# Mutating a nanobody against a GYD domain protein

The target was a GYD domain-containing protein from Pseudomonadota, possibly one domain of a longer chain. Its site was a helical surface with both hydrophobic and charged side chains.

Target sequence: MSYVTVSNWNLESWDDSMLGIAQDKFVPMIQALGATTVSMVRTGDLSMMVVTHYPDGETAKIAAEKISEIRSEAAAEFSMSLVSVQAGEVLASG

Starting nanobody: QVQLQESGGGLVQAGGSLRLSCAASGSSISGRIAGWYRQAPGKQREFVAISFGSFPVYAGSVKGRFTISRDNAKNTVYLQMNSLEPEDTAVYYCNVLAKGRDYWGQGTQVTVSA

Predicted complex (target, then binder):
């Protein structure tokens, strides 16, 4: 069954140049670790959400340590704070 | 400000090897995300390899054939490209992320003949 992680972030500031960096660097980096899709969603003026789909929970588990390193580096590079992470199997989709 | 200078591109026959170098100046690349991207004529720029802290990541099409490395003392990022195929023909760009900004080199042409 496919598997999803959701991370929520607060930012100190927003800069539109972050969109290019996310698209050109972070999305492909996360996909190279086994994610099928990555969506980075603006949820407020200084907040965003990262939704990552994996083909199964084992792929997500194998990627988890490296994803945690990516989150730490992104937080330092962009002055962002991780608020929460939720994860689970996809029970229904369309 | 980070300035990047690529070198090592050229013409090579299929099955051959090339090593690209990217010398950085203006700031240290130690601990920074650095990588290689490529763009073939008429196509969008695509990720090739990223050196990220303790581990590299590779595009599926180059995994096992290309190796990214760096020498922090020389402030330089490398891409060793082995078993080259005509589909690897592209302009290769070095990239470094510093202080929330992307920095790009000018690109170096790699041409792989059949």
């Amino acid at each position: 069954m496919s598997y999803v992680t959701v991370s929520n972030w607060n930012l100190e500031s927003w800069d539109d140049s972050m969109l290019g960096i996310a698209q050109d660097k972070f999305v492909p980096m996360i996909q190279a670790l086994g994610a099928t899709t990555v969506s980075m969603v603006r949820t407020g003026d200084l907040s965003m959400m990262v939704v990552t789909h994996y083909p199964d929970g084992e792929t997500a588990k194998i990627a988890a340590e490296k994803i945690s390193e990516i989150r730490s580096e992104a937080a330092a590079e962009f002055s962002m704070s991780l608020v929460s992470v939720q994860a689970g199997e996809v029970l229904a989709s369309g | 400000q980070v300035q990047l200078q690529e070198s090592g591109g050229g013409l090579v026959q299929a099955g051959g090897s090339l090593r690209l170098s990217c010398a950085a100046s203006g700031s240290s690349i130690s601990g920074r995300i650095a990588g290689w991207y490529r763009q073939a004529p008429g196509k969008q720029r695509e990720f090739v390899a990223i050196s990220f802290g303790s581990f590299p990541v590779y595009a599926g099409s180059v995994k096992g054939r290309f190796t990214i490395s760096r020498d922090n003392a020389k402030n330089t990022v490398y891409l060793q490209m082995n078993s080259l195929e005509p589909e690897d023909t592209a302009v290769y760009y070095c990239n470094v992320l510093a202080k929330g900004r992307d920095y790009w080199g000018q690109g170096t042409q790699v041409t792989v003949s059949a």

All structures and binding effects came from computer modelling, and none was measured. Residues are numbered sequentially along each chain, without an antibody numbering scheme. Every mutation was in the nanobody, and each mutant was built on and compared with the template, the best design up to that point.

1. Mutating asparagine 95 to glycine in CDR3 lowered predicted affinity. Asn95 had hydrogen-bonded to the target's Lys25, which a glycine has no side chain to reach. Losing that bond may have mattered in this background, but the mutant could not be placed reliably on the target.

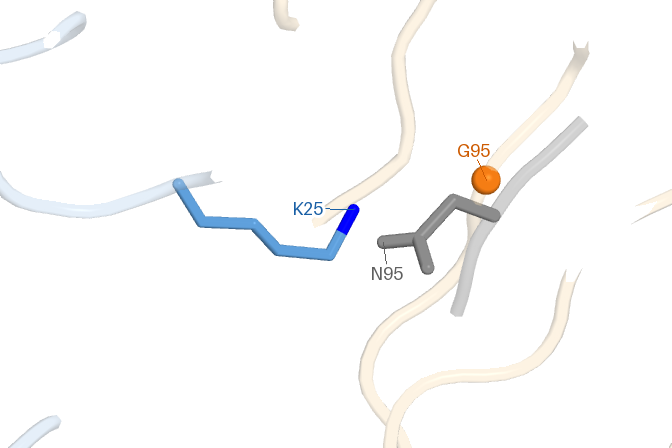
Asparagine 95 to glycine near target Lys25, with the old side chain in gray, the new one in orange and the target in blue. Only one of the repeated predictions is pictured each time, with dashes for its possible hydrogen bonds; the text follows the consensus of the predictions, so the two can differ.

2. Glycine 53 to arginine and phenylalanine 55 to methionine in CDR2, plus asparagine 95 to glycine, scored below the template in predicted affinity. Gly53 had made no stable contact, while Phe55 had rested against target Lys66, Glu69 and Ile70. The binding geometry was uncertain, and the individual effects could not be separated.

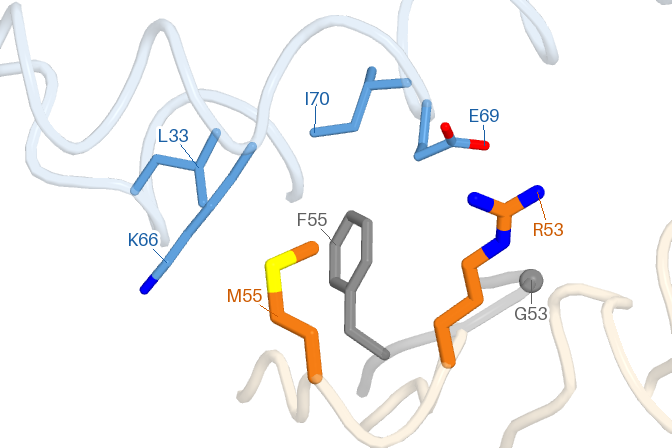
Phenylalanine 55 to methionine and glycine 53 to arginine, with target Leu33, Lys66, Glu69 and Ile70.

3. Predicted affinity was much higher with glycine 53 to arginine, serine 54 to aspartate and alanine 98 to isoleucine. Arg53 formed salt bridges with target Glu69 and Glu73. Asp54 traded serine's hydrogen bond to Glu69 for a salt bridge with target Lys66, though it sat near Glu69's like charge. Position 98 only grazed target Glu77 before and after. Charge pairing is a plausible explanation, although no mutation was isolated. This became the template.

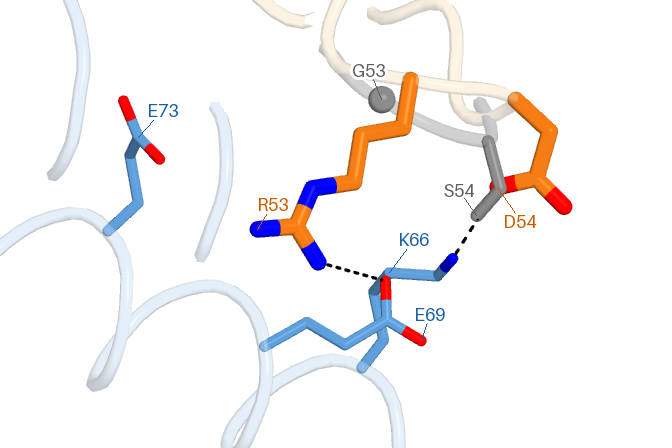
Serine 54 to aspartate and glycine 53 to arginine near target Lys66, Glu69 and Glu73, with the old binder overlaid on the new pose.

4. Phenylalanine 52 to tryptophan in CDR2 was expected to enhance affinity. Both rings lay against target Met29, Glu69, Ile70 and Glu73, so the larger one may simply have covered that patch better. The mutation was carried forward, even though Arg53 lost its bridge to Glu73 and the nanobody's Ile33 and Ile50 lost some packing.

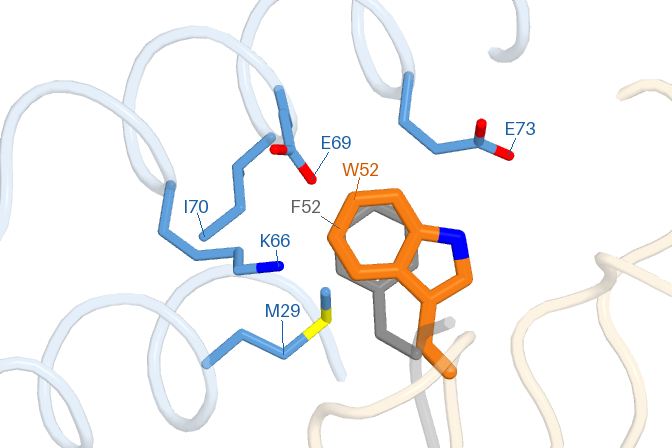
Phenylalanine 52 to tryptophan among target Met29, Lys66, Glu69, Ile70 and Glu73.

5. Combining tryptophan 52 to arginine, arginine 53 to tyrosine and leucine 97 to tyrosine lowered predicted affinity sharply. The mutant gave up the newly installed ring, the arginine paired with target Glu69, and a CDR3 leucine nestled against target Ile21, Lys25 and Glu77. No dependable pose emerged to show which loss mattered.

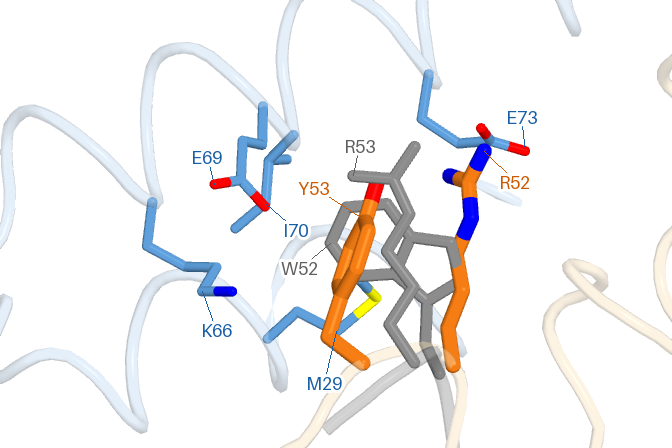
Tryptophan 52 to arginine and arginine 53 to tyrosine, overlaid on the template's pose near target Met29, Glu69, Ile70 and Glu73.

6. Isoleucine 98 to asparagine left predicted affinity about the same. Hydrophobic or polar, this CDR3 residue only brushed target Glu77, suggesting that it contributed little. The template kept its isoleucine.

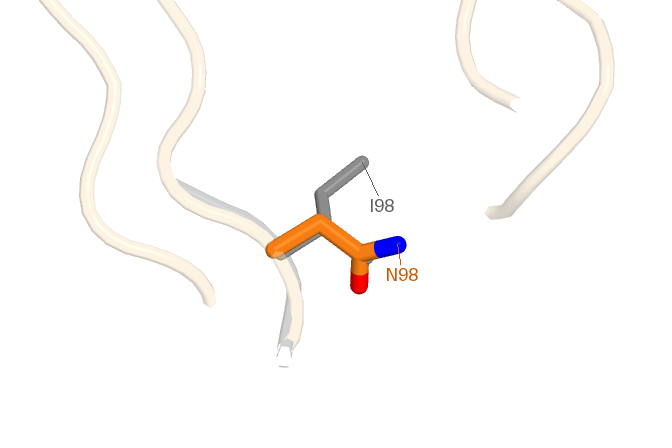
Isoleucine 98 to asparagine, with no target residue close enough to draw.

7. With proline 56 to leucine and asparagine 95 to glycine, predicted affinity was higher. CDR2 position 56 had no lasting target contact either way, and Gly95 gave up the hydrogen bond to target Lys25. Elsewhere, Ile50 regained target Pro28, Leu97 packed against target Phe26, and Arg53 switched from Glu69 to Glu73. The loops may have settled differently, but the contacts did not explain why the glycine, unfavorable in mutant 1, was tolerated here. Both mutations joined the template.

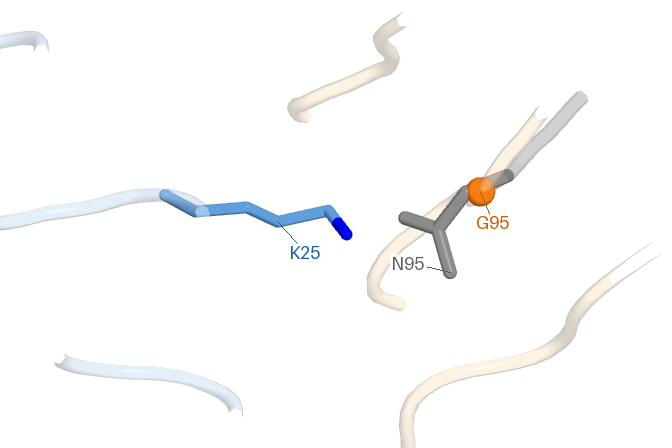
Asparagine 95 to glycine beside target Lys25.

8. Phenylalanine 55 to methionine with leucine 97 to tyrosine scored far below the template in predicted affinity. Met55 still touched target Met29, Leu33 and Lys66. Tyr97 kept the leucine's partners and added a hydrogen bond to the backbone of target Glu77. Nothing in these contacts accounted for the drop.

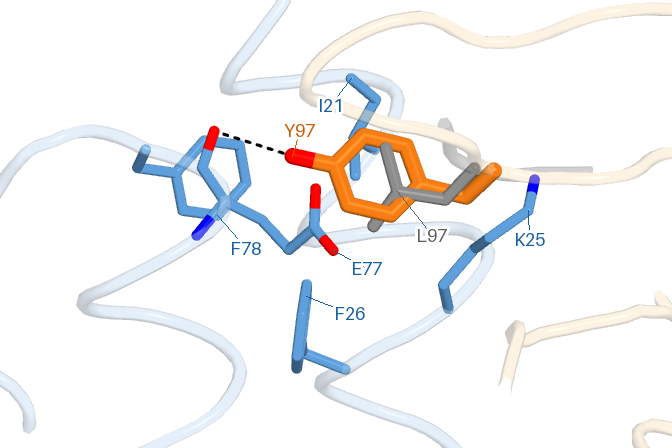
Leucine 97 to tyrosine among target Ile21, Lys25, Phe26, Glu77 and Phe78.

9. Predicted affinity was essentially unchanged by lysine 99 to arginine in CDR3. The backbone of Lys99 had hydrogen-bonded to target Glu77, whereas Arg99 made only glancing contact. That bond appeared dispensable on its own, and the lysine stayed.

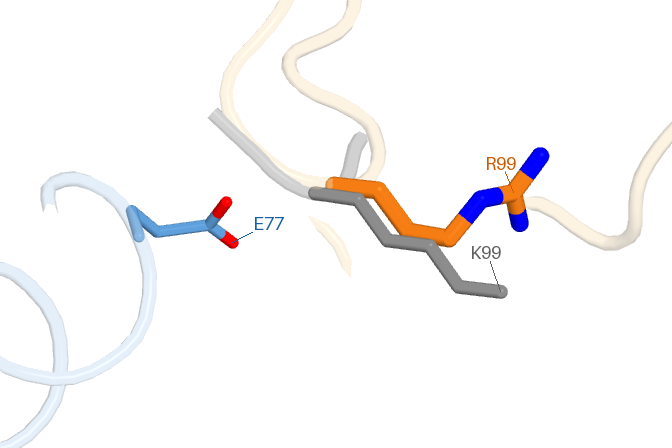
Lysine 99 to arginine beside target Glu77.

10. Valine 57 to tryptophan, leucine 97 to valine and aspartate 102 to methionine were together expected to reduce affinity greatly. Val57 in CDR2 had sat against target Met29 and Ala32, where a tryptophan might not fit. In CDR3, position 97 became shorter and position 102 lost the charge that paired with target Lys25. Without a trustworthy pose, these remained possible causes only.

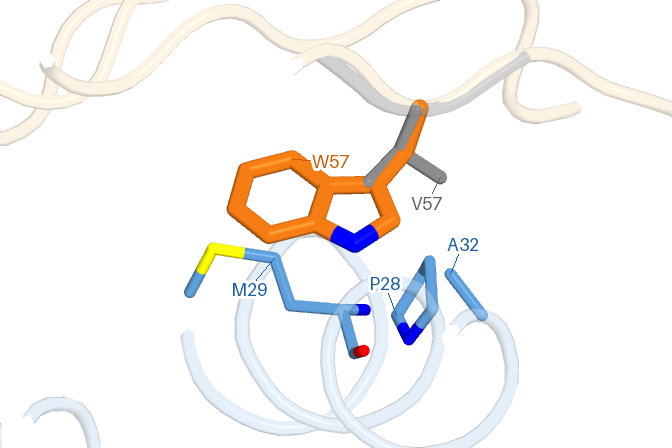
Valine 57 to tryptophan, overlaid on the template's pose near target Pro28, Met29 and Ala32.

11. The mutant carrying arginine 32 to tyrosine, isoleucine 33 to serine and arginine 101 to histidine had much lower predicted affinity. The arginines had been marginal contacts, but Ile33 in CDR1 had packed against target Lys25, Phe26 and Met29. Serine reached only Lys25, while Ile50 lost Met29 and Leu97 lost Phe26. Thinner hydrophobic packing was the likeliest cause.

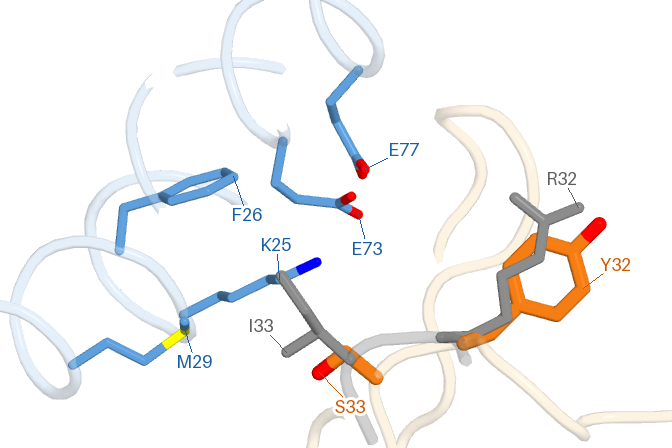
Isoleucine 33 to serine and arginine 32 to tyrosine, with target Lys25, Phe26, Met29, Glu73 and Glu77.

12. Arginine 53 to isoleucine, valine 96 to isoleucine and arginine 101 to threonine scored well below the template in predicted affinity. Val96 and Arg101 had only skimmed the target, so suspicion fell on the lost salt bridge from Arg53 to target Glu73. The modelled complex was too uncertain to confirm this.

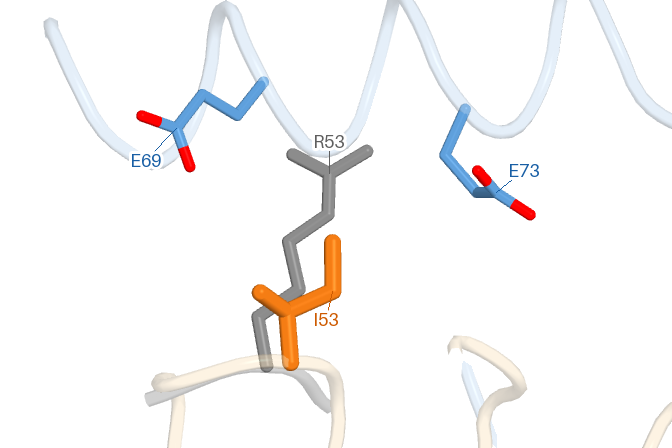
Arginine 53 to isoleucine near target Glu69 and Glu73.

13. Predicted affinity fell steeply with aspartate 54 to lysine, phenylalanine 55 to tyrosine and leucine 97 to glutamate. Lys54 bridged to target Glu69 instead of Lys66. Tyr55 hydrogen-bonded to Glu69 but left target Leu33 and Lys66. Glu97 lost target Phe26 and brought a negative charge close to target Glu77. The new polar bonds apparently could not offset the repulsion and altered packing.

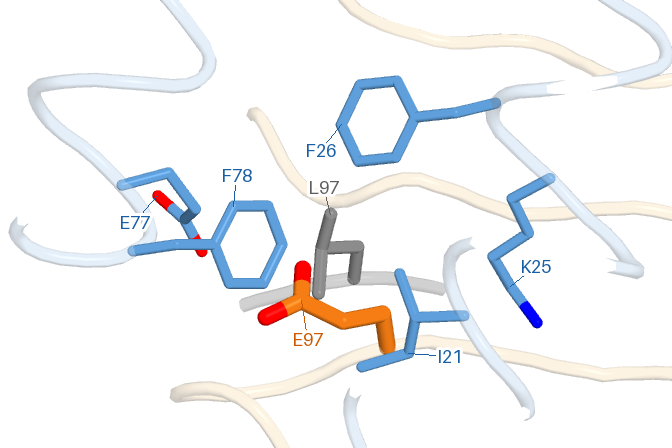
Leucine 97 to glutamate among target Ile21, Lys25, Phe26, Glu77 and Phe78.

14. Phenylalanine 55 to isoleucine with glycine 100 to serine was expected to reduce affinity substantially. Ile55 touched target Lys66 and Ile70 but no longer Met29 or Leu33. Ser100 in CDR3 kept the backbone bond to target Glu77 and added another hydrogen bond, while Lys99 lost its own. The ring's hydrophobic contacts may have been worth more than the added bond.

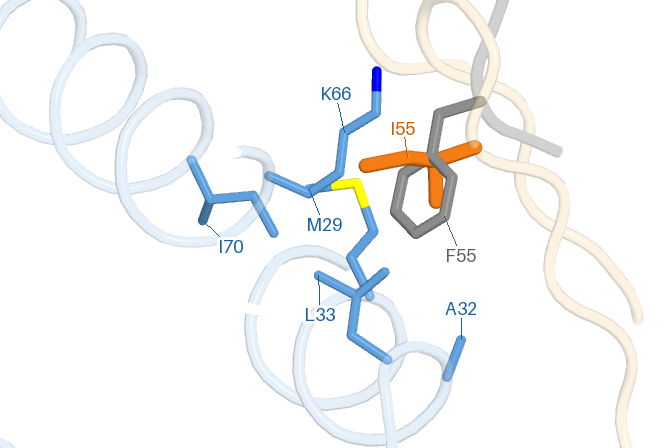
Phenylalanine 55 to isoleucine, with target Met29, Ala32, Leu33, Lys66 and Ile70.

15. Pairing isoleucine 33 to aspartate with aspartate 102 to glycine gave far lower predicted affinity. The salt bridge to target Lys25 moved from position 102 to position 33, but Asp33 no longer packed against target Phe26 or Met29, and Gly102 scarcely reached target Ile21. As with Ser33, neighboring contacts loosened, suggesting that a salt bridge was a poor substitute for hydrophobic bulk here.

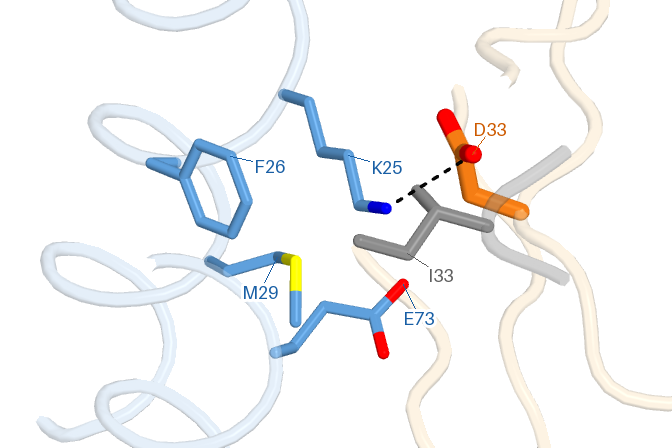
Isoleucine 33 to aspartate near target Lys25, Phe26, Met29 and Glu73.

16. Aspartate 54 to serine, glycine 95 to proline and glycine 100 to leucine produced a large drop in predicted affinity. Ser54 lost the bridge to target Lys66, and position 95 remained barely in contact. Leu100 left target Glu77, packing against target Ile21 and Phe78 and bonding through its backbone to target Ser17. Replacing both flexible glycines may have reshaped CDR3, though the lost bridge could also have contributed.

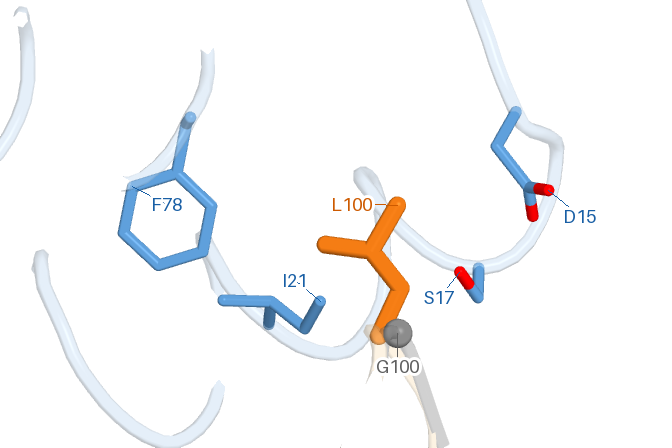
Glycine 100 to leucine near target Asp15, Ser17, Ile21 and Phe78, with the old binder overlaid on the new pose.

17. Aspartate 102 to tyrosine alone was expected to reduce affinity markedly, and it yielded no reliable pose. Asp102 had packed against target Ile21 and paired with target Lys25, despite the like charge of target Asp24 nearby. Since mutants containing methionine or glycine here also fared badly, the negative charge probably mattered.

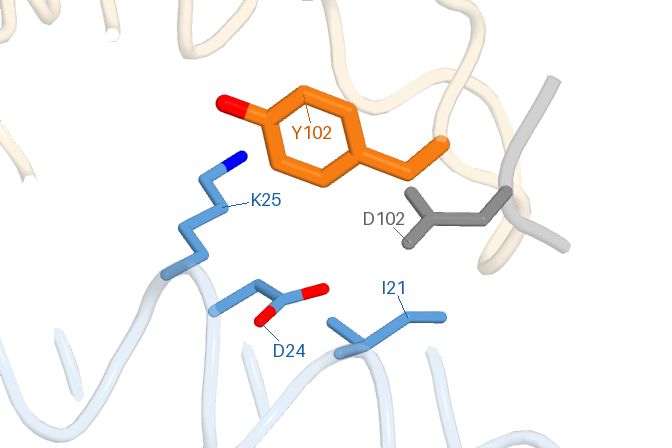
Aspartate 102 to tyrosine near target Ile21, Asp24 and Lys25.

The best design was mutant 7, with a confidently modelled interface and predicted affinity far above the start. It carried Trp52, Arg53, Asp54, Leu56, Gly95 and Ile98.

Final nanobody: QVQLQESGGGLVQAGGSLRLSCAASGSSISGRIAGWYRQAPGKQREFVAISWRDFLVYAGSVKGRFTISRDNAKNTVYLQMNSLEPEDTAVYYCGVLIKGRDYWGQGTQVTVSA

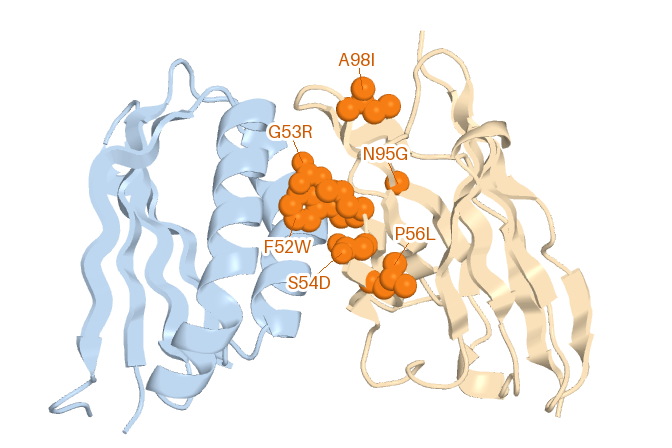
The final complex, with the target in pale blue, the nanobody in pale orange and the changed side chains as orange spheres.

For this target, the predictions favored hydrophobic packing flanked by matched charges. The nanobody's Ile33, Ile50, Trp52, Phe55, Val57 and Leu97 covered the surface around target Phe26 and Met29. Tryptophan outperformed phenylalanine at 52, while the support for isoleucine at 33, phenylalanine at 55 and leucine at 97 came only from combined mutations.

Around that core, the models favored a positive residue at 53 facing target Glu69 or Glu73, a negative one at 54 facing target Lys66, and aspartate at 102 facing target Lys25. Gly100 held target Glu77 through its backbone, and framework Tyr37, Arg45 and Trp104 met target Asp24. Positions 98 and 99 tolerated the substitutions tried, whereas the outcome with glycine at 95 depended on context. The predictions argued against small polar or acidic residues in the hydrophobic core, against removing the paired charges, and against trading good packing for extra hydrogen bonds.